A methionine stood out at this site, a greasy side chain on a helix crowded with acidic residues, next to a stretch of beta strand. It belonged to our target, a DUF4156 domain-containing protein from Rhodospirillaceae.

The target sequence was: MRQGTVMVMAAAVLLVGCGGPRIEWSNERGGIVTYAGSTEEQAMDVADDHCGKSGRKARVSNLNVADAKVTFDCVK

We started from this nanobody: QVQLQESGGGLVQAGGSLRLSCAASERIDNLATMGWFRQGPGKEREFAAAISWLFGRTYYADSVKGRFTISRDNDKNTVYLQMNSLKPDDTAVYYCAATLLLSERYYRSPDEYDYWGQGTQVTVSS

Here is the predicted structure of the unmutated complex.
Amino acid sequence: MRQGTVMVMAAAVLLVGCGGPRIEWSNERGGIVTYAGSTEEQAMDVADDHCGKSGRKARVSNLNVADAKVTFDCVK
Amino acid sequence: QVQLQESGGGLVQAGGSLRLSCAASERIDNLATMGWFRQGPGKEREFAAAISWLFGRTYYADSVKGRFTISRDNDKNTVYLQMNSLKPDDTAVYYCAATLLLSERYYRSPDEYDYWGQGTQVTVSS
Repeated sequence: MRQGTVMVMAAAVLLVGCGGPRIEWSNERGGIVTYAGSTEEQAMDVADDHCGKSGRKARVSNLNVADAKVTFDCVK
Repeated sequence: QVQLQESGGGLVQAGGSLRLSCAASERIDNLATMGWFRQGPGKEREFAAAISWLFGRTYYADSVKGRFTISRDNDKNTVYLQMNSLKPDDTAVYYCAATLLLSERYYRSPDEYDYWGQGTQVTVSS
């Protein structure tokens, strides 16, 4: 009788657990960026750099401080 | 459309203090950066101070560092500029401004601010 169950769920969830900011998803019109700890300025710049690929700038459309997420639009 | 309203300007003697207020028509934690610009007689509008939305990071022009303090009260949708040790060269119309641009790299440039108040006159007599 054997219960083999050691499942490290973290391995199934692609944890890219650096402390750095990252875009969760995006397209040419906007996206969502997450940040951690003191990386909020970098996250803002990462989003702006993304919009810059299409000659645009990132504008805030929603701030979720509790989840450390910023939704942004790319605007001219 | 965000509307900004400045108050607190006036005439003050050199060495005195004045506190400017800027009330916003919507929550300022939805505004990425708010700032103060000033325009003296015959001069271009220049940056004075800015405060960011997330952790209230502050920025100052070299000409005002140590004398001016920018702060915010999110519950009142208001940004303040405390001006101490005022000099005649501080005489200007002071404008409150806000930008929705997410990056703080634009805080010095008036062209990157989307919303502007009407201005309040500050006059510092010698």

Every structure and effect here came from computation, and none was confirmed by experiment. Residues were numbered sequentially along each chain, without an antibody numbering scheme.

That methionine was Met44. The nanobody's CDR2 lay against it and the target's Tyr35, Glu40, Glu41 and Leu63, while CDR3 ran along the strand from Lys57 to Val60 and reached the helix at Asp45, Asp48 and Asp49. Each mutant was built on and compared with the template, the best nanobody so far, initially the starting design.

The first mutant, Y106F, was predicted to impair binding. In CDR3, Tyr106 had hydrogen-bonded to the target's Asp48 and rested against Lys57. Phenylalanine keeps the ring without the hydroxyl, so the missing bond was a likely cause, although the mutant could not be placed reliably.

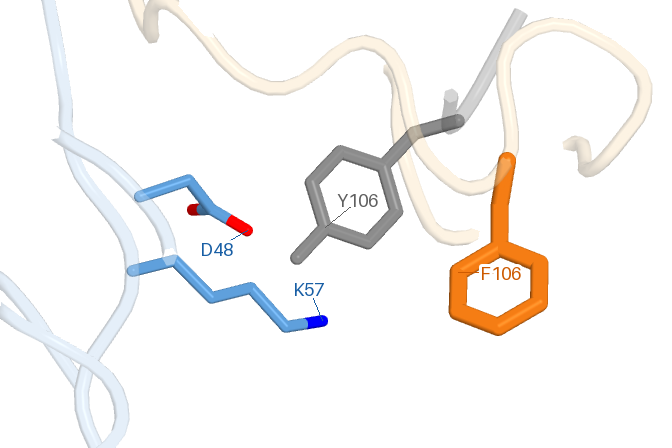
Y106F overlaid on the template's pose near Asp48 and Lys57, with the old side chain gray, the new one orange and target residues blue. The close-ups each come from a single predicted structure, whose polar contacts are dashed; the discussion ignores those that don't recur across predictions.

D29V/R105N was expected to reduce affinity. Asp29 in CDR1 had only grazed the target's Leu63, whereas Arg105 in CDR3 had formed salt bridges with Asp45, Asp48 and Asp49. A short, neutral asparagine cannot replace those, though the pairing and an uncertain pose left the blame unsettled.

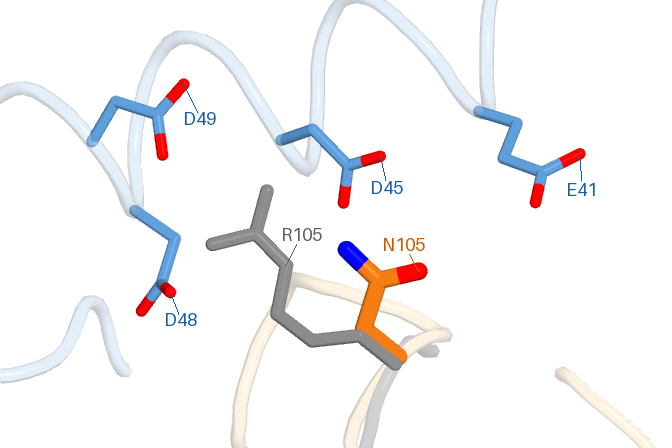
R105N overlaid on the template's pose near the target's Asp45, Asp48 and Asp49.

With W53L, the prediction was impaired binding. Trp53 in CDR2 had merely brushed the target's Leu63, and the mutant had no dependable pose, so the contacts offered little explanation.

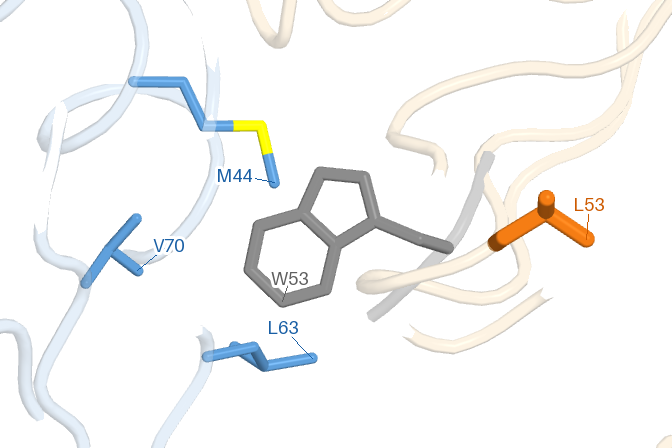
W53L overlaid on the template's pose near the target's Met44, Leu63 and Val70.

Affinity was expected to fall with L100F/E112L, both in CDR3. Leu100 had leaned on the target's Arg59 and Val60, with a backbone hydrogen bond to Val60, and Glu112 had formed a salt bridge with Lys57. Either added bulk or lost charge might explain why no convincing complex emerged.

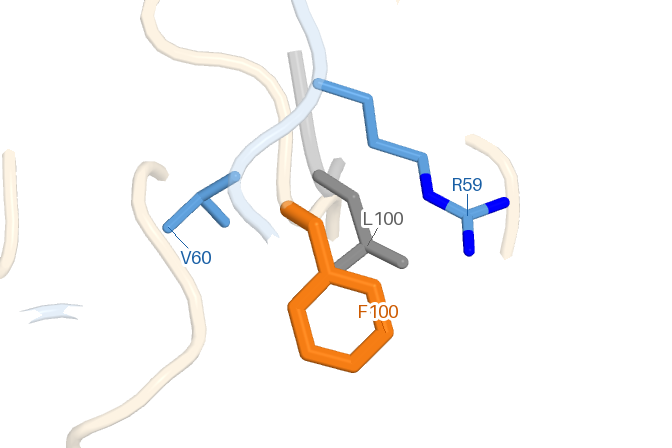
L100F overlaid on the template's pose beside the target's Arg59 and Val60.

Y106W/E112Q was predicted to impair binding. Tryptophan removed the hydroxyl that had served the target's Asp48, and glutamine removed the charge facing Lys57. The pose was unreliable, and the two effects could not be separated.

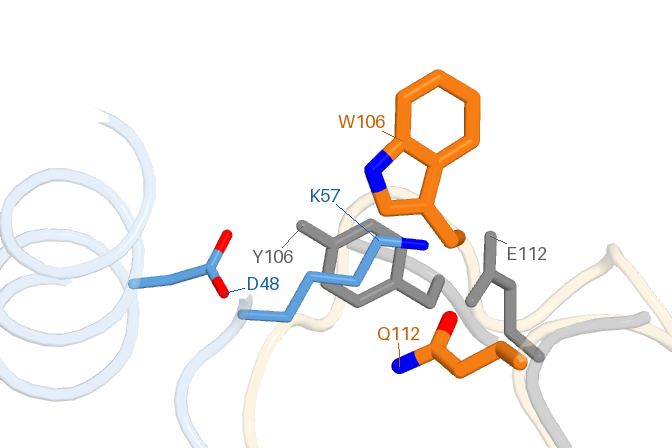
Y106W/E112Q overlaid on the template's pose near the target's Asp48 and Lys57.

For L100D, we saw a drop in expected affinity. An aspartate near the target's Arg59 might sound attractive, but the mutant found no trustworthy pose. Perhaps a short, charged side chain was costly to shield from water where leucine had covered the strand.

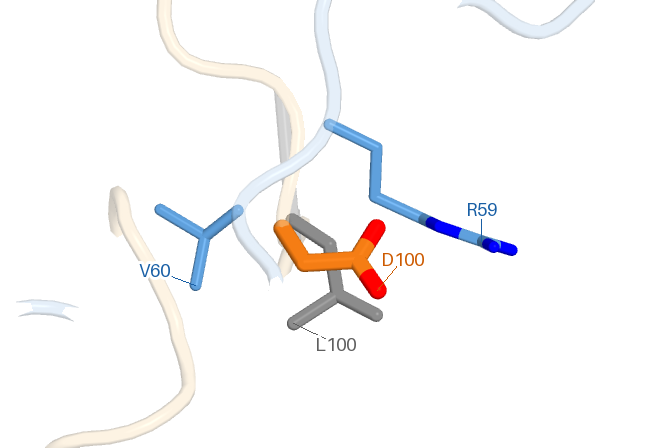
L100D beside the target's Arg59 and Val60.

L102F was predicted to impair binding. Leu102 in CDR3 had nestled among the target's Met44, Ala58 and Val70, its backbone hydrogen-bonded to Ala58. The mutant's placement was uncertain, but a rigid ring may have been too large for this hydrophobic pocket.

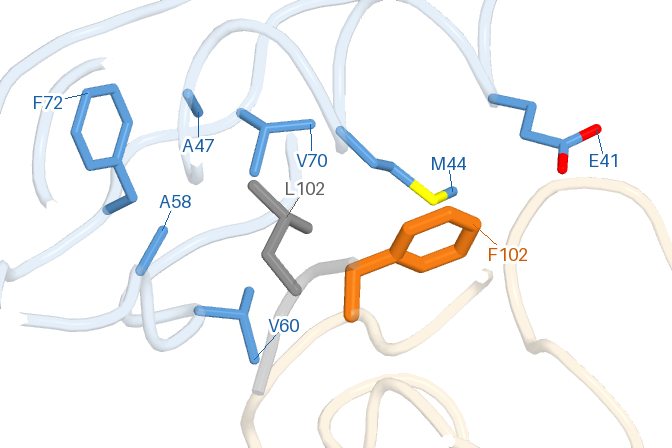
L102F overlaid on the template's pose among the target's Met44, Ala58, Val70 and Phe72.

Y106L was expected to reduce affinity. Leucine offered neither a ring for the target's Lys57 nor a hydroxyl for Asp48, and no firm pose emerged. Like phenylalanine and tryptophan, it lacked tyrosine's hydroxyl, which suggested that this group mattered.

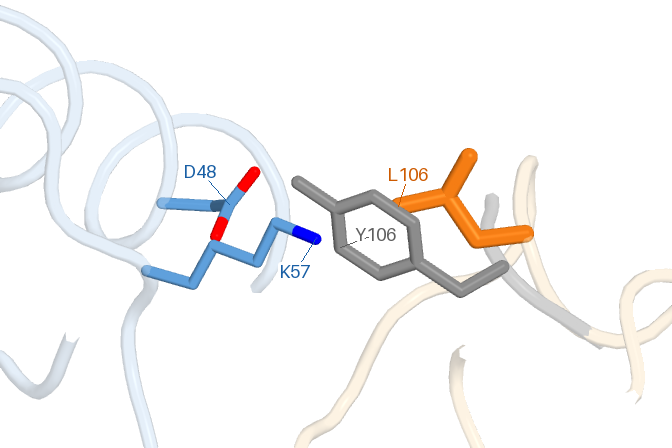
Y106L overlaid on the template's pose near the target's Asp48 and Lys57.

R57H/L100Q was predicted to improve binding and became the template. In CDR2, histidine traded arginine's salt bridge with the target's Glu41 for simple packing. Gln100 kept leucine's contacts with Arg59 and Val60, including the backbone bond; being longer than aspartate and neutral, it plausibly could still cover the strand. The contacts did not reveal which mutation helped.

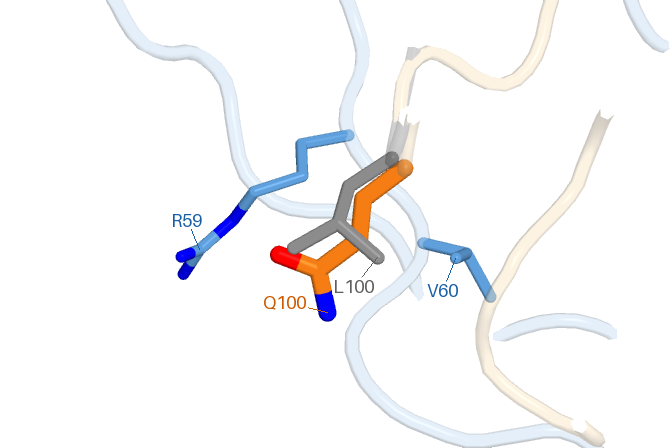
L100Q beside the target's Arg59 and Val60.

On this template, D29S/L102F was expected to reduce affinity sharply. Asp29 had made only glancing contact with the target's Leu63, so suspicion fell on the phenylalanine, already unfavorable alone in the pocket by Met44. No reliable pose was available to check this.

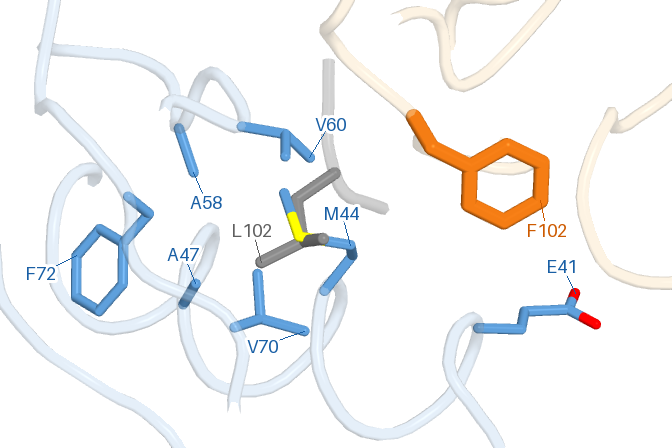
L102F among the target's Met44, Ala58, Val60 and Val70.

Next came T33A, which was predicted to improve binding greatly and was carried forward. Neither threonine nor alanine at this CDR1 position touched the target consistently. Elsewhere, however, the nanobody's Tyr59 gained packing and a hydrogen bond with the target's Glu41, His57 reached Glu40, and the nanobody's Glu104 no longer sat near the like-charged Glu41. The smaller side chain may have let neighboring loops settle differently.

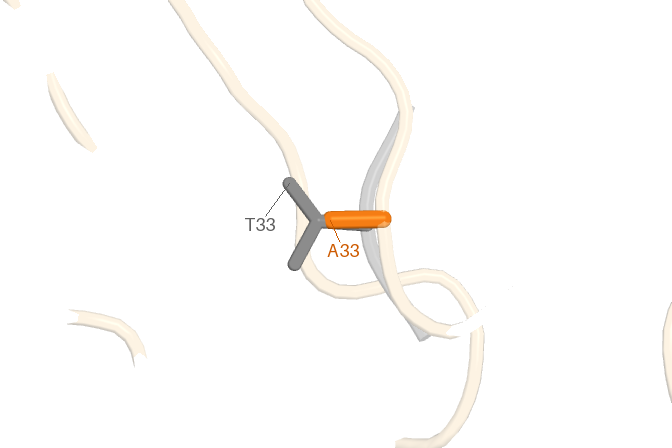
T33A, with no target residue close enough to be drawn.

W53L/E104S/S109D was expected to enhance affinity, and it became the template. In CDR3, Glu104 had now been lying near the target's Asp45; serine removed that like charge and only skimmed Glu41 and Asp45. Positions 53 and 109 made no persistent contact before or after. The nanobody's Ala32 gained contact with the target's Val60, while His57 left Glu40. Relief of repulsion was plausible but not isolated, and W53L, unfavorable alone earlier, came along.

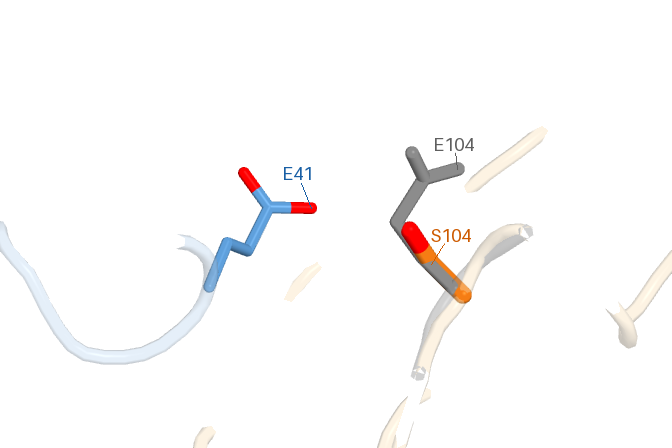
E104S near the target's Glu41.

Binding was predicted to be severely impaired by N30F/S103R. Phe30 in CDR1 settled against the target's Ser61, which asparagine had only grazed. Arg103 in CDR3 formed a salt bridge with Asp48 but gave up serine's hydrogen bond to Asp45. The nanobody shifted, and despite new contacts elsewhere, its Phe55 lost Met44 and its His57 and Tyr59 lost their packing and hydrogen bond, respectively, with Glu41. Either larger side chain could have displaced it.

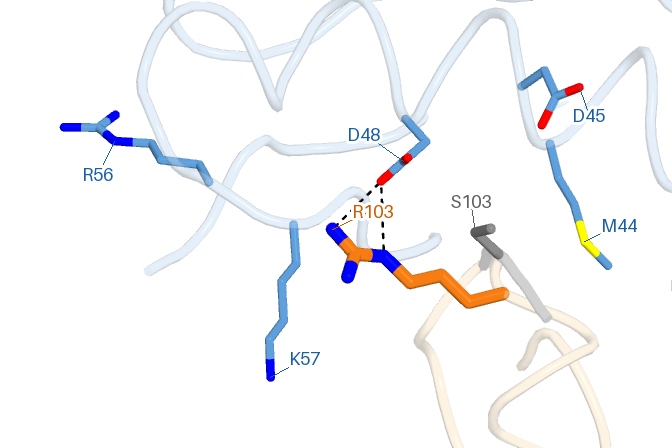
S103R near the target's Met44, Asp45, Asp48 and Lys57.

A32P/L54P left expected affinity essentially unchanged, and the template stayed. The prolines, in CDR1 and CDR2, kept their predecessors' contacts with the target's Val60 and Leu63, respectively. Compact nonpolar side chains apparently sufficed there.

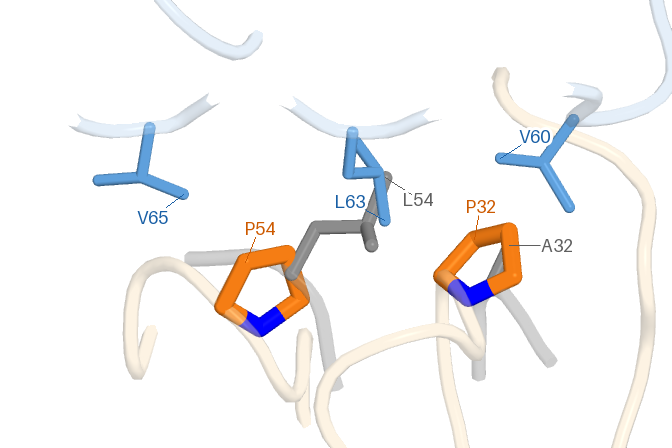
A32P/L54P near the target's Val60 and Leu63.

A32K/L54V/Y59N was predicted to impair binding heavily. It put a long, charged residue where alanine had met the target's Val60, shortened the side chain against Leu63, and removed the tyrosine bonded to Glu41. Without a credible pose, no single mutation could be blamed.

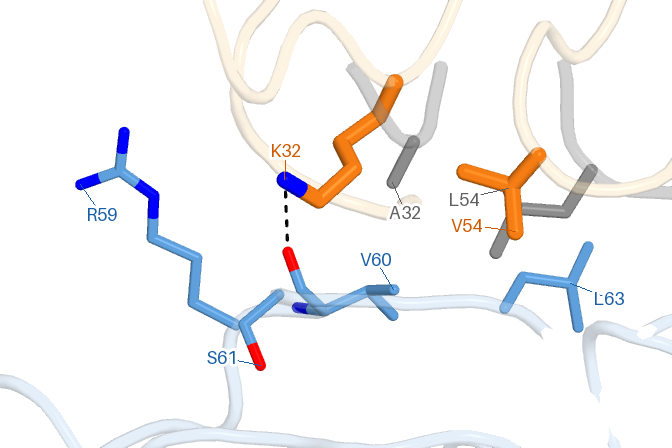
A32K/L54V near the target's Val60, Ser61 and Leu63.

N30R made no appreciable difference to predicted binding and was not kept. Where asparagine had brushed the target's Val60 and Ser61, arginine lay against Ser61 and hydrogen-bonded to its backbone. A bond at the interface's edge may barely repay the cost of ordering a flexible side chain.

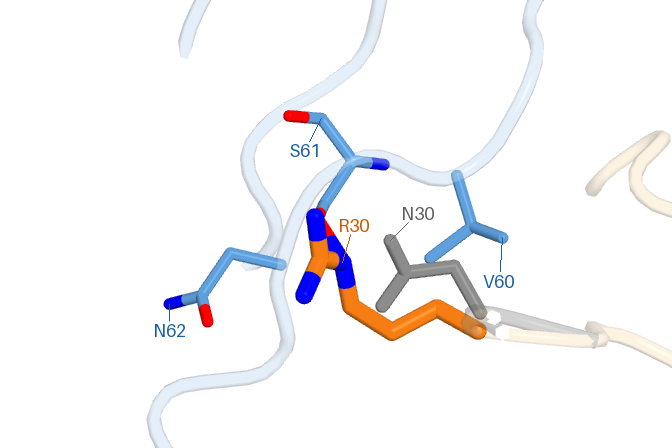
N30R near the target's Val60, Ser61 and Asn62.

Y106F, made on the current template, was expected to reduce affinity substantially. The ring still touched the target's Lys57, but the hydrogen bond and packing with Asp48 were gone. Other contacts rearranged: the nanobody's Ser52 bonded to Glu40, for example, while its Ala32, Phe55 and His57 lost Val60, Met44 and Glu41, respectively. The hydroxyl seemed to help position the whole nanobody.

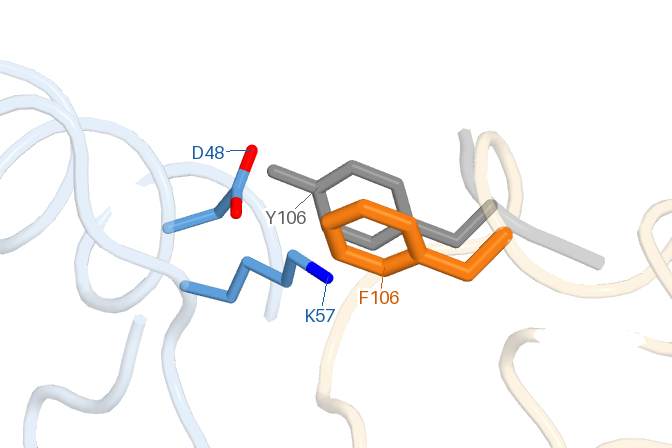
Y106F near the target's Asp48 and Lys57.

For L54F/F55R/L102F, a large loss of affinity was expected. Leu54 had touched the target's Leu63, and Phe55 in CDR2 had covered Tyr35, Glu40, Met44 and Leu63. Arginine brought charge to that largely nonpolar patch, while phenylalanine again replaced Leu102, whose pocket now included Val60 and Phe72. The pose was unresolved, and any of these mutations could have contributed.

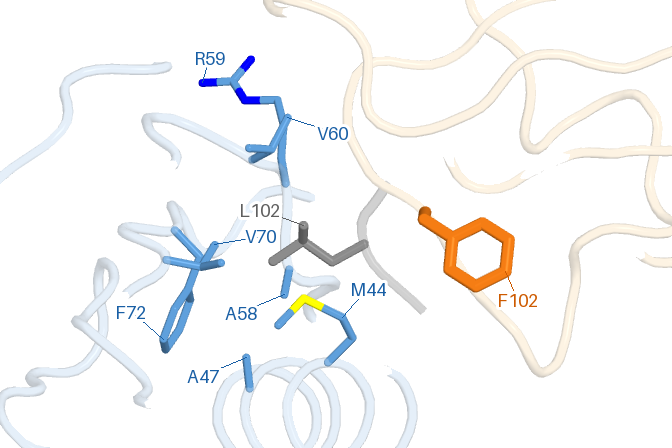
L102F overlaid on the template's pose among the target's Met44, Val60, Val70 and Phe72.

The best design therefore carried T33A/W53L/R57H/L100Q/E104S/S109D. It was predicted to bind far better than the start, with a confidently modelled interface.

Its sequence was: QVQLQESGGGLVQAGGSLRLSCAASERIDNLAAMGWFRQGPGKEREFAAAISLLFGHTYYADSVKGRFTISRDNDKNTVYLQMNSLKPDDTAVYYCAATQLLSSRYYRDPDEYDYWGQGTQVTVSS

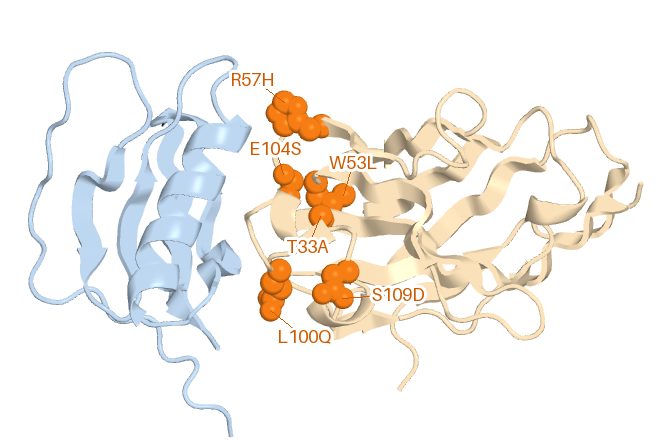
The final complex, with the target pale blue, the nanobody pale orange and the side chains that differ from the start as orange spheres.

So what did this target want? The predictions favored a CDR3 bonded through its backbone to the target's Ala58 and Val60, with neutral glutamine at 100 and leucine at 102 filling the pocket beside Met44. Against the acidic helix, the favored design kept a small hydrogen-bonding serine at 103, a positive arginine at 105 and, with the clearest evidence, tyrosine's hydroxyl at 106. Its Leu101 and acidic Glu112 met the target's Lys57.

Outside CDR3, the predictions favored a small alanine at 33 and were compatible with compact nonpolar residues at 32 and 54. Aromatic Phe55 covered Met44, and His57 and Tyr59 met Glu41, though none was tested alone. They argued against phenylalanine at 102, aspartate at 100 and losing the hydroxyl at 106 and, more tentatively, against bulk at 103 or a negative charge at 104 facing the acidic helix.